# Nanobody loops on a plant GDSL esterase/lipase: predict, then check

## The two chains

The target is a GDSL esterase/lipase from Panicum, and the sequence shown may be only one of its domains. Enzymes of this family typically hydrolyze ester bonds. The binder is a nanobody of 125 residues. Both chains are numbered sequentially, so binder positions do not follow an antibody numbering scheme.

Target sequence: MAFAQYISNVTDGIVDGVRKLQDLGVGTVPVNLLPPLGCAPLNTRADNYARCEKDKITGVHNKHLTQKLRDDDSVLLLDLNAVFKGIVTPKTQKLFYHRHTPCCESIDENGFCGQVDGEGNLQYTLCDRPYTYFYWDSTNPTQAGWKAVMEQLEGPIREYLGI

Starting binder sequence: DVQLVESGGGLVQPGGSLRLSCAASGRTISRHAMGWFRQAPGKEREFVVAITPGGRTKDAVSLEGRFTISRDNAKNTVYLQINSLRPEDTAVYYCASSVIVGSDYLDEEDRYDYWGQGTLVTVSS

Predicted complex (target, then binder):
Amino acid sequence: MAFAQYISNVTDGIVDGVRKLQDLGVGTVPVNLLPPLGCAPLNTRADNYARCEKDKITGVHNKHLTQKLRDDDSVLLLDLNAVFKGIVTPKTQKLFYHRHTPCCESIDENGFCGQVDGEGNLQYTLCDRPYTYFYWDSTNPTQAGWKAVMEQLEGPIREYLGI
Amino acid sequence: DVQLVESGGGLVQPGGSLRLSCAASGRTISRHAMGWFRQAPGKEREFVVAITPGGRTKDAVSLEGRFTISRDNAKNTVYLQINSLRPEDTAVYYCASSVIVGSDYLDEEDRYDYWGQGTLVTVSS
Repeated sequence: MAFAQYISNVTDGIVDGVRKLQDLGVGTVPVNLLPPLGCAPLNTRADNYARCEKDKITGVHNKHLTQKLRDDDSVLLLDLNAVFKGIVTPKTQKLFYHRHTPCCESIDENGFCGQVDGEGNLQYTLCDRPYTYFYWDSTNPTQAGWKAVMEQLEGPIREYLGI
Repeated sequence: DVQLVESGGGLVQPGGSLRLSCAASGRTISRHAMGWFRQAPGKEREFVVAITPGGRTKDAVSLEGRFTISRDNAKNTVYLQINSLRPEDTAVYYCASSVIVGSDYLDEEDRYDYWGQGTLVTVSS
């Protein structure tokens, strides 16, 4: 019911974490905005990974978080939402052949990557070429996926830091 | 508190030029993306142009390069140069600021966290 209250509690928790890092003496605290959950395999599996779902949760979360941190010059808000969208639904350059489907896929929709049953049988499948997949499992990018994300962010981060 | 104050609007003739200013206080524009939007009477607000801290710009394709953004970090001020003014350019022009880094969506209103009050540009027909 309290969708907005739940998001407010989550973003308050993130702000509290930022304050703790600042109290420990961290001079610049990077904070990730949520990537597009509608694109995550967790949410696209039901439609056979055809396309990103429309979702409003991510937008509301990122707006709340930005509003709470926008006046703190020691915080660096990173737009993983836009970066993930640019890789998963590219307008021009396709960095990955498999942008929606996960390399590691649970057999059961309520299972998880790495799951083993009581008899030792694997309850997931693995792709043969992980470097061609953006997503590793239902929510996480592959190592190649994260590398591509960070390569997109490096320039903007340098601009912000003046280096 | 952050404030963005637009100025420089007014009545101009078609074919003329105008430079709008956006003076910022409470936020250092050299570290933030800045954008210009406009809203014509009876229309939705639309993206005009934006500039990143590094000086990269993004323009609305439909405006065909007639709108140029620049900034003066020493004055903490952003400018919008409007050339070859047309009656359809009549609108309230808004300055906006974003704290978000790494966004390719600088043309999206939801990426901007502070907005000015707007300044009216009227192009006589």

## The site

All structures and binding effects here are computed, not measured, and may be mistaken.

The target offers a mixed surface. Its strand residues L76, L77 and L78 are greasy, as are L33 in a loop and A82, V83, L153, P156 and I157 in helices. Y160 adds an aromatic ring. Around them lie charges: the acidic D71, D72, D73, D79 and E159, and the basic R70, K85 and K91. The nanobody meets this surface with its three binding loops, CDR1, CDR2 and CDR3.

Each round alters the reference, the best design so far. The reference changes only when a round is predicted to improve on it. Before reading each result, weigh the charge, size and polarity of the old and new side chains.

## The CDR2 edge and the CDR3 arm

Round 1: R56F + D104Y replaces a positive charge in CDR2 and a negative charge in CDR3 with aromatic rings. How does the complex respond?

Result: The pair is predicted to destabilize the complex strongly, so the reference stays. Binder R56 only brushes target E159, and D104 only grazes A82. The model settles on no reliable placement for F56 or Y104. Losing a positive charge near acidic E159 may contribute, but the two substitutions cannot be separated.

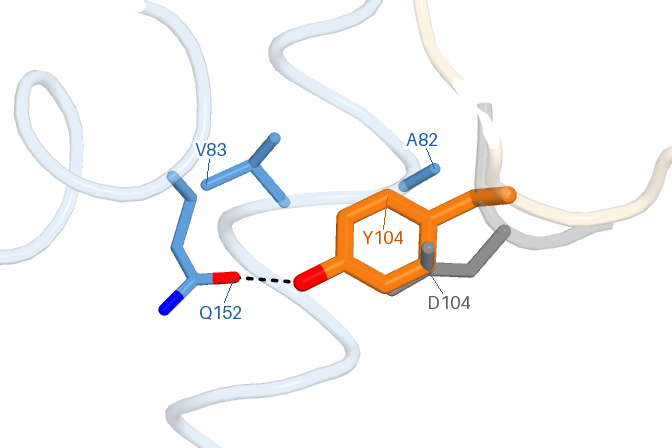
Close-up of D104Y, with the old side chain in gray, the new one in orange and target residues A82, V83 and Q152 in blue. Here and below, any dashes link polar atoms that lie close in one sampled model; the text follows the consensus of the predictions, so the two can differ.

Round 2: R111Y + D113Q removes two opposite charges from the later part of CDR3. Does the complex gain, lose or hold steady?

Result: Its stability is predicted to stay about the same, and the reference is kept. R111 forms a salt bridge with target D79 and a hydrogen bond to N81, though it sits near the like-charged K85; Y111 merely touches D79. D113 packs on R70 and bonds to it through the binder backbone, whereas Q113 packs on T66 instead. Elsewhere, the R31 side chain gains a hydrogen bond to the backbone of D73. These gains may offset the lost charge pair.

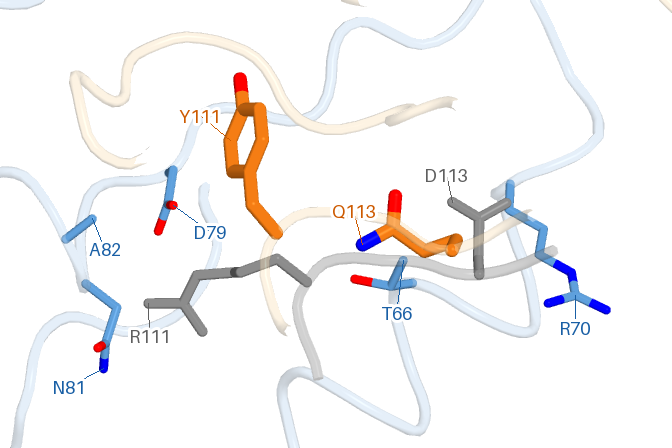
Close-up of R111Y and D113Q with target residues T66, R70, D79, N81 and A82.

Round 3: D113V puts a small greasy side chain at the same CDR3 position, this time alone. What follows?

Result: Little changes in predicted stability, and the reference remains. V113 keeps both the packing on target R70 and the hydrogen bond from its own backbone, an interaction that probably depends little on the side chain. Nearby, R27 gains a salt bridge with D71 and a hydrogen bond to that residue's backbone, while R111 moves out of K85's range.

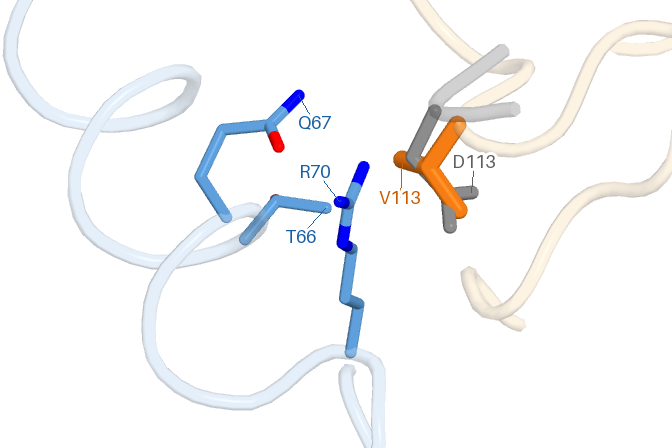
Close-up of D113V with target residues T66, Q67 and R70.

Round 4: R111N swaps a long, charged CDR3 side chain for a shorter, neutral one. Is the difference tolerated?

Result: This substitution is predicted to destabilize the complex strongly; the reference does not move. R111's salt bridge with target D79 and hydrogen bond to N81 disappear, and N111 finds no steady partner. V101 also loses its packing on Y160. The missing charge pair may matter, but it cannot be the whole account, because R111Y + D113Q lost it too without a clear penalty.

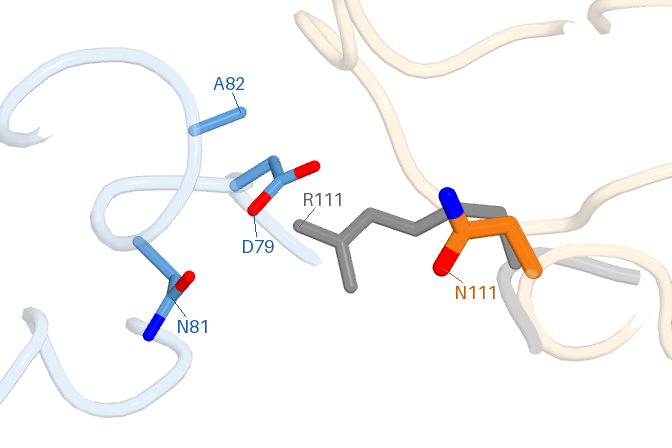
Close-up of R111N with target residues D79, N81 and A82.

Round 5: S103N + Y114R enlarges one polar CDR3 residue and turns a tyrosine into an arginine. Where does the balance fall?

Result: The complex is predicted to be about as stable as before, so nothing is carried forward. S103 packs on target D79 and hydrogen-bonds to it, while N103 only skims D79 and A82. Y114 packs on R70 and hydrogen-bonds to R70 and D71; R114 keeps the packing and forms a salt bridge with D71, but lies close to the like charge of R70. V101 adds packing on I157. Attraction to D71 may offset repulsion from R70.

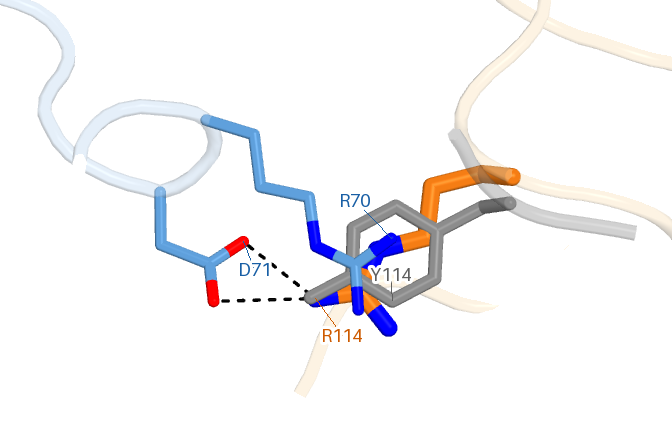
Close-up of Y114R with target residues R70 and D71.

## The start of CDR3 and the CDR1 corner

Round 6: V99Y exchanges a compact greasy residue at the start of CDR3 for a large aromatic one. Does the extra surface help?

Result: V99Y is predicted to destabilize the complex strongly, leaving the reference in place. V99 packs on target R70 and L77, but the model cannot place Y99 with confidence. A plausible reason is size: the bulky ring may not fit where valine does.

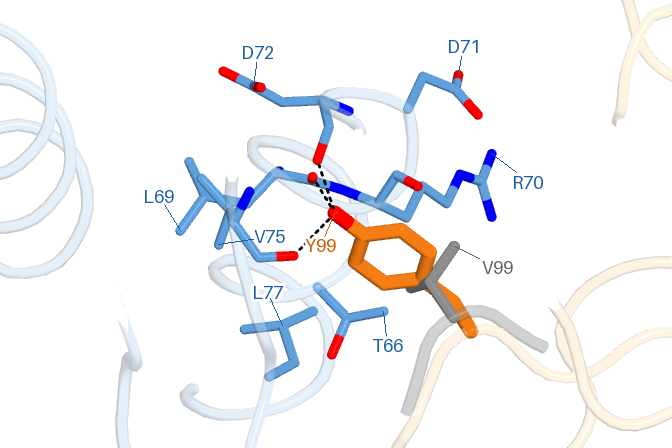
Close-up of V99Y with target residues T66, L69, R70, D71, D72, V75 and L77.

Round 7: R27K keeps the positive charge in CDR1 but changes the group that carries it. Is lysine an adequate stand-in?

Result: No clear change in stability is predicted, and the reference holds. The R27 side chain hydrogen-bonds to the backbone of target R70. K27 bonds to the backbone of D71 instead and packs against that residue. Either positive side chain plausibly suits this acidic stretch.

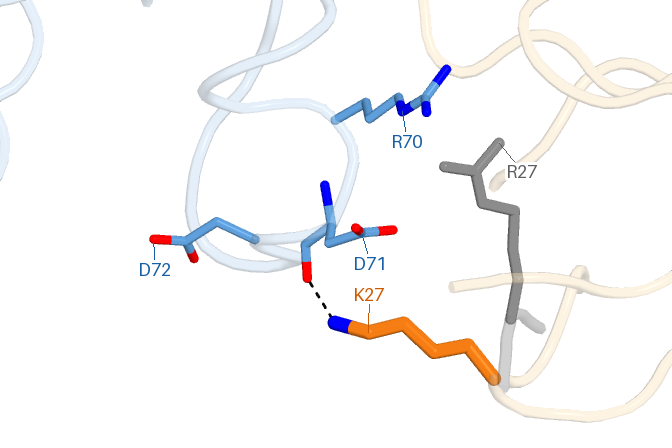
Close-up of R27K with target residues R70, D71 and D72.

Round 8: V99Y + Y114E revisits the start of CDR3 and adds a negative charge near its end. What does the pair do?

Result: Together they are predicted to destabilize the complex strongly; the reference is unchanged. V99's packing on target R70 and L77 is lost from the confident picture, as are Y114's packing on R70 and its hydrogen bonds to R70 and D71. Neither new side chain has a dependable position. V99Y alone already has a large predicted cost, perhaps from its bulk, so the share due to Y114E remains unknown.

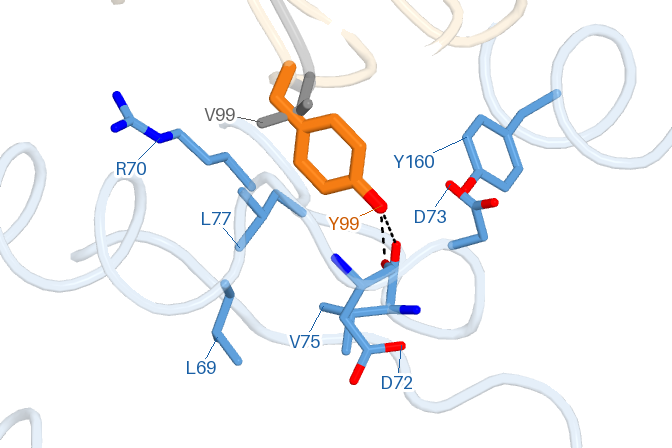
Close-up of V99Y with target residues L69, R70, D72, D73, V75, L77 and Y160.

## The greasy strand and its neighbors

Round 9: V101A + D113G trims two CDR3 side chains. Can the loop afford to lose them?

Result: A strong destabilization is predicted, and the reference stays put. V101 packs on target L76, L78, P156 and Y160, and its backbone pairs with the backbones of L77 and D79. D113 packs on R70 and bonds to it through the binder backbone. The model is unsure of both A101 and G113. Alanine offers less greasy surface than valine, which may contribute, but the pair does not reveal which substitution matters more.

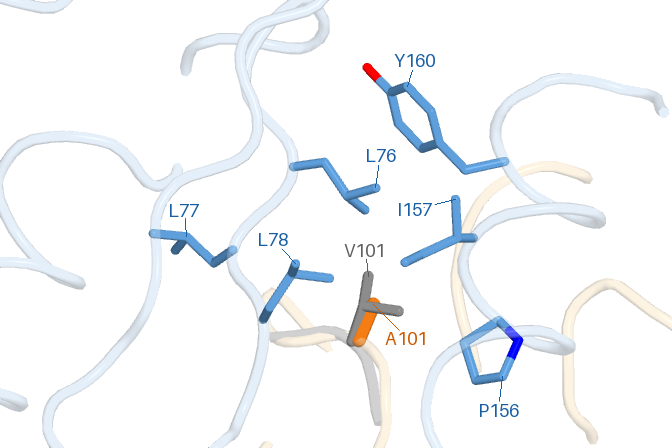
Close-up of V101A with target residues L76, L77, L78, P156, I157 and Y160.

Round 10: Y114F removes only a hydroxyl group from an aromatic CDR3 residue. How much does that group matter?

Result: Very little, according to the prediction: stability stays about the same and the reference is retained. Y114's hydrogen bonds to target R70 and D71 vanish, but F114 still packs on R70. R31 gains a side-chain hydrogen bond to the backbone of D73, I100 gains packing on L77, and D113 loses its packing on R70. Contact with R70 may be the useful common feature, since the tolerated R114 keeps it too.

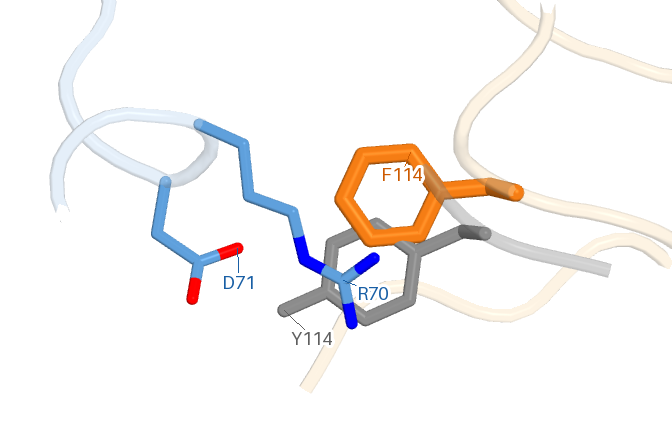
Close-up of Y114F with target residues R70 and D71.

Round 11: R27V replaces the positive CDR1 side chain with a short greasy one. Does this position accept it?

Result: R27V is predicted to destabilize the complex strongly, so the reference survives. The R27 side chain's hydrogen bond to the backbone of target R70 is gone, and V27 makes no steady contact. Valine has neither the charge nor the polarity shared by arginine and the tolerated lysine, a likely reason for the difference.

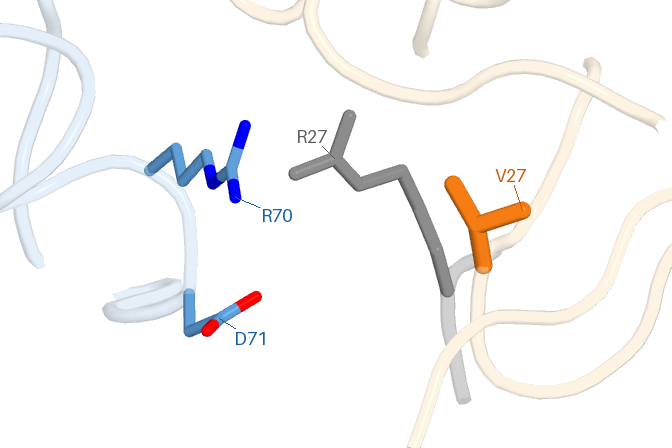
Close-up of R27V with target residues R70 and D71.

## From the CDR2 rim to the CDR3 tip

Round 12: K58Q neutralizes a lysine in CDR2. Does the charge matter here?

Result: The substitution is predicted to destabilize the complex, and the reference is not replaced. Neither K58 nor Q58 has a steady target contact. Elsewhere, binder Y105 gains packing on target G86, while R31 loses packing on Y160. These shifts do not clearly explain the outcome.

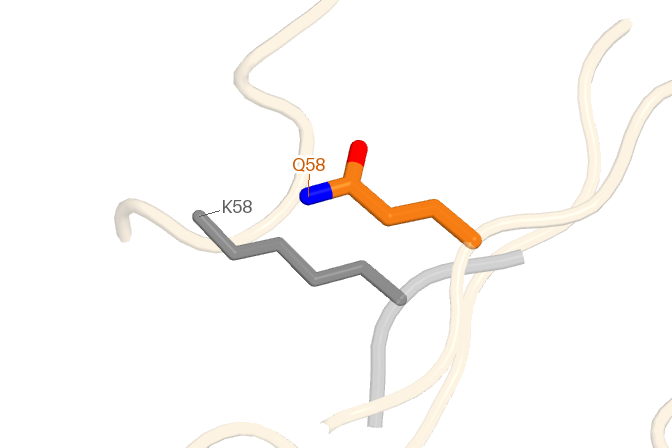
Close-up of K58Q, with no target residue close enough to be drawn.

Round 13: D113Q, seen earlier beside R111Y, is now made alone, with R111 intact. What does it do by itself?

Result: D113Q is predicted to stabilize the complex and becomes part of the new reference. D113's packing on target R70 and backbone hydrogen bond to it both persist, and Q113 also packs on T66. R27 gains a salt bridge with D71. The longer glutamine side chain may help by reaching T66, a contact that V113 lacked.

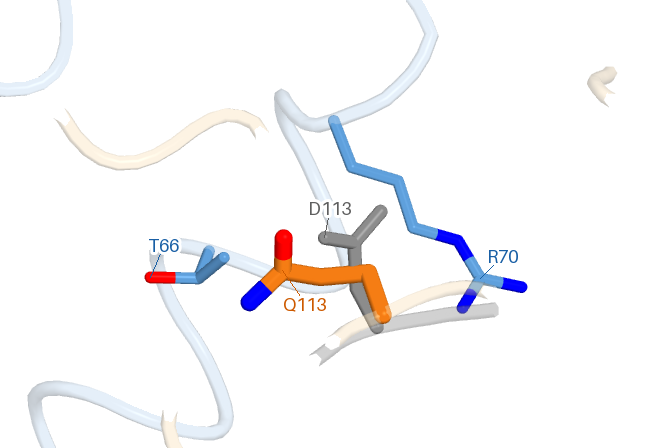
Close-up of D113Q with target residues T66 and R70.

Round 14: I100L + S103G reshapes one greasy CDR3 side chain and removes another small, polar one. What is the joint effect?

Result: The two are predicted to stabilize the complex further, and both are carried forward. I100 packs on target L33, T66 and D79; L100 keeps L33 and D79 but trades T66 for L77. S103 packs on A82, while G103 only brushes A82 and V83. V101 gains packing on I157. Leucine's match with greasy L77 may help, though the credit cannot be divided.

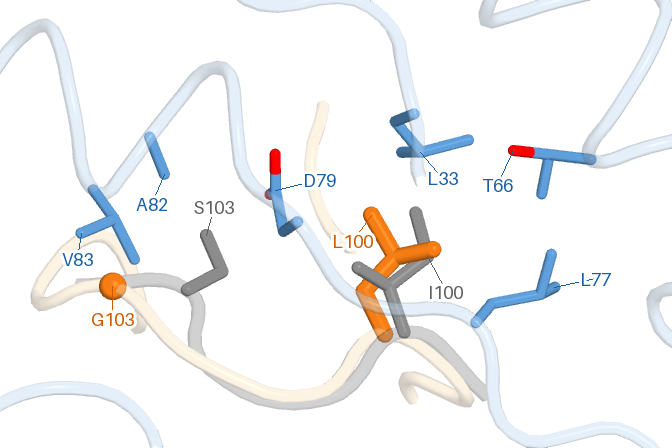
Close-up of I100L and S103G with target residues L33, T66, L77, D79, A82 and V83.

Round 15: Y105N replaces a large aromatic CDR3 side chain with a small polar one. Is the ring missed?

Result: Apparently not: Y105N is predicted to stabilize the complex and enters the reference. Yet Y105's packing on target A82 shrinks to light touches on A82 and D79. R27 loses a hydrogen bond to the backbone of D71, and R111 loses its salt bridge with D79. The listed contacts therefore offer no explanation for the gain.

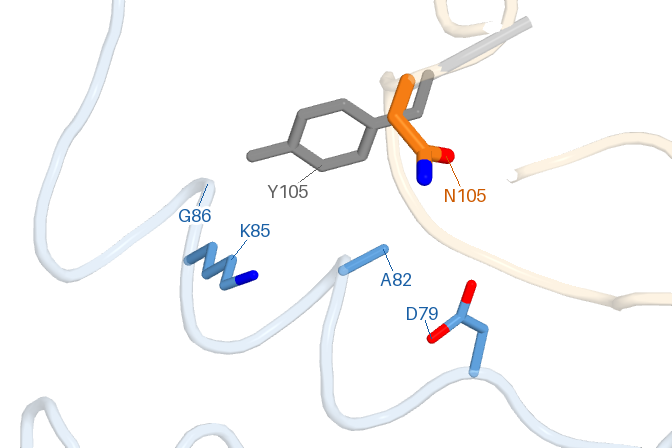
Close-up of Y105N with target residues D79, A82, K85 and G86.

Round 16: L100Q makes a recently changed CDR3 position polar while keeping a similar length. Does it still suit the site?

Result: L100Q is predicted to destabilize the complex, and the reference keeps leucine. L100 packs on target L33, L77 and D79. Q100 retains only L33 from that set, adding a hydrogen bond to T66, while Q113 loses packing on R70. A polar side chain is probably less at home beside the leucines.

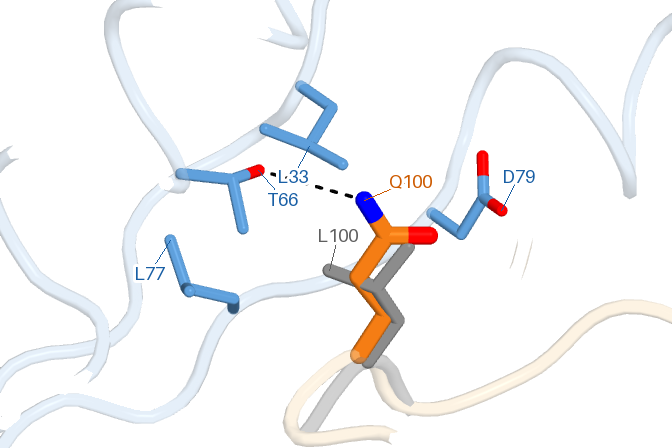
Close-up of L100Q with target residues L33, T66, L77 and D79.

Round 17: T52W puts a very large aromatic residue in CDR2. Does size bring an advantage?

Result: None is predicted; stability is about level, and the reference keeps T52. Its hydrogen bond to target E159 gives way to a faint touch from W52, and V101 loses packing on I157. That hydrogen bond may carry little net weight.

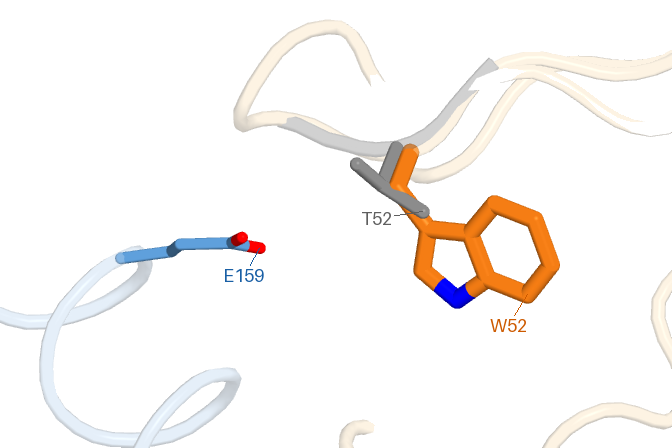
Close-up of T52W with target residue E159.

Round 18: G102D adds a negative side chain where CDR3 has none. How does the target receive it?

Result: G102D is predicted to destabilize the complex strongly and is not carried forward. G102 lightly touches target D79, V83, L153 and P156, whereas D102 sits near the like charge of D79. V101 gains packing on L77, but R31 loses its hydrogen bond to the backbone of D73. Repulsion between the two acids is a likely contributor.

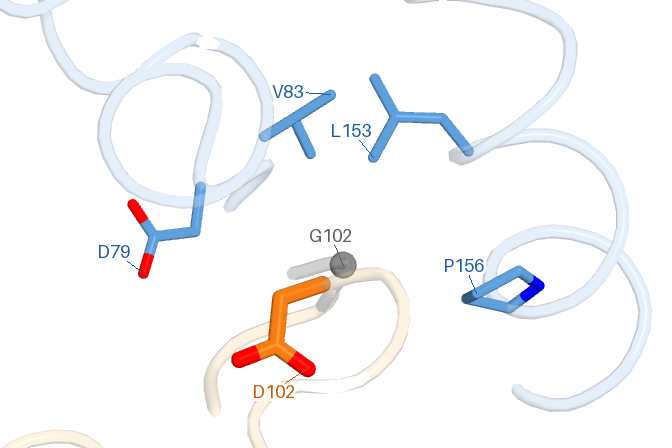
Close-up of G102D with target residues D79, V83, L153 and P156.

## The assembled interface

The best design is the reference from round 15. It combines D113Q, I100L, S103G and Y105N, and is predicted to be far more stable in complex than the starting design.

Final binder sequence: DVQLVESGGGLVQPGGSLRLSCAASGRTISRHAMGWFRQAPGKEREFVVAITPGGRTKDAVSLEGRFTISRDNAKNTVYLQINSLRPEDTAVYYCASSVLVGGDNLDEEDRYQYWGQGTLVTVSS

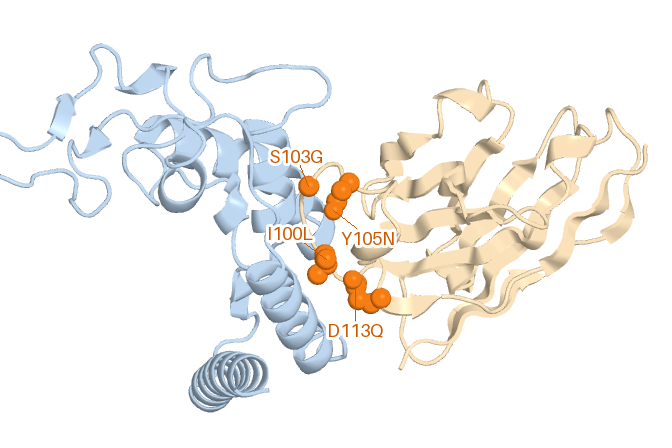
The whole final complex, with the target in pale blue, the binder in pale orange and the side chains that differ from the start as orange spheres.

## What this target wants from a binder

The predictions favor a compact, greasy CDR3 center. In the final model, V101 packs on target L76, L78, P156, I157 and Y160 while its backbone pairs with L77 and D79. Trimming V101 looks risky, though it was tested only alongside D113G. Position 99 favors valine over tyrosine. Position 100 favors leucine over glutamine, while leucine's edge over isoleucine is not isolated from S103G.

Around that center, side chains need to match the local charge. At position 27, arginine or lysine suits the acidic D71 to D73 stretch, and valine does not. At position 102, glycine is favored over aspartate near D79. Position 113 favors glutamine, which can reach T66 and R70; valine is roughly equal to the original aspartate. Position 114 tolerates tyrosine, phenylalanine or arginine, all able to pack on R70, while glutamate remains unresolved.

Some advice needs more caution. R111 is worth keeping over asparagine, but its salt bridge with D79 is absent from the final model, so its role is unclear. Asparagine at 105 and lysine at 58 are favored without a clear contact-based reason. In CDR2, T52 and R56 meet E159 in the final model, yet T52W costs little and R56F was never tested alone. Overall, the predictions advise against bulk at position 99, added negative charge near D79, and the loss of positive charge at position 27.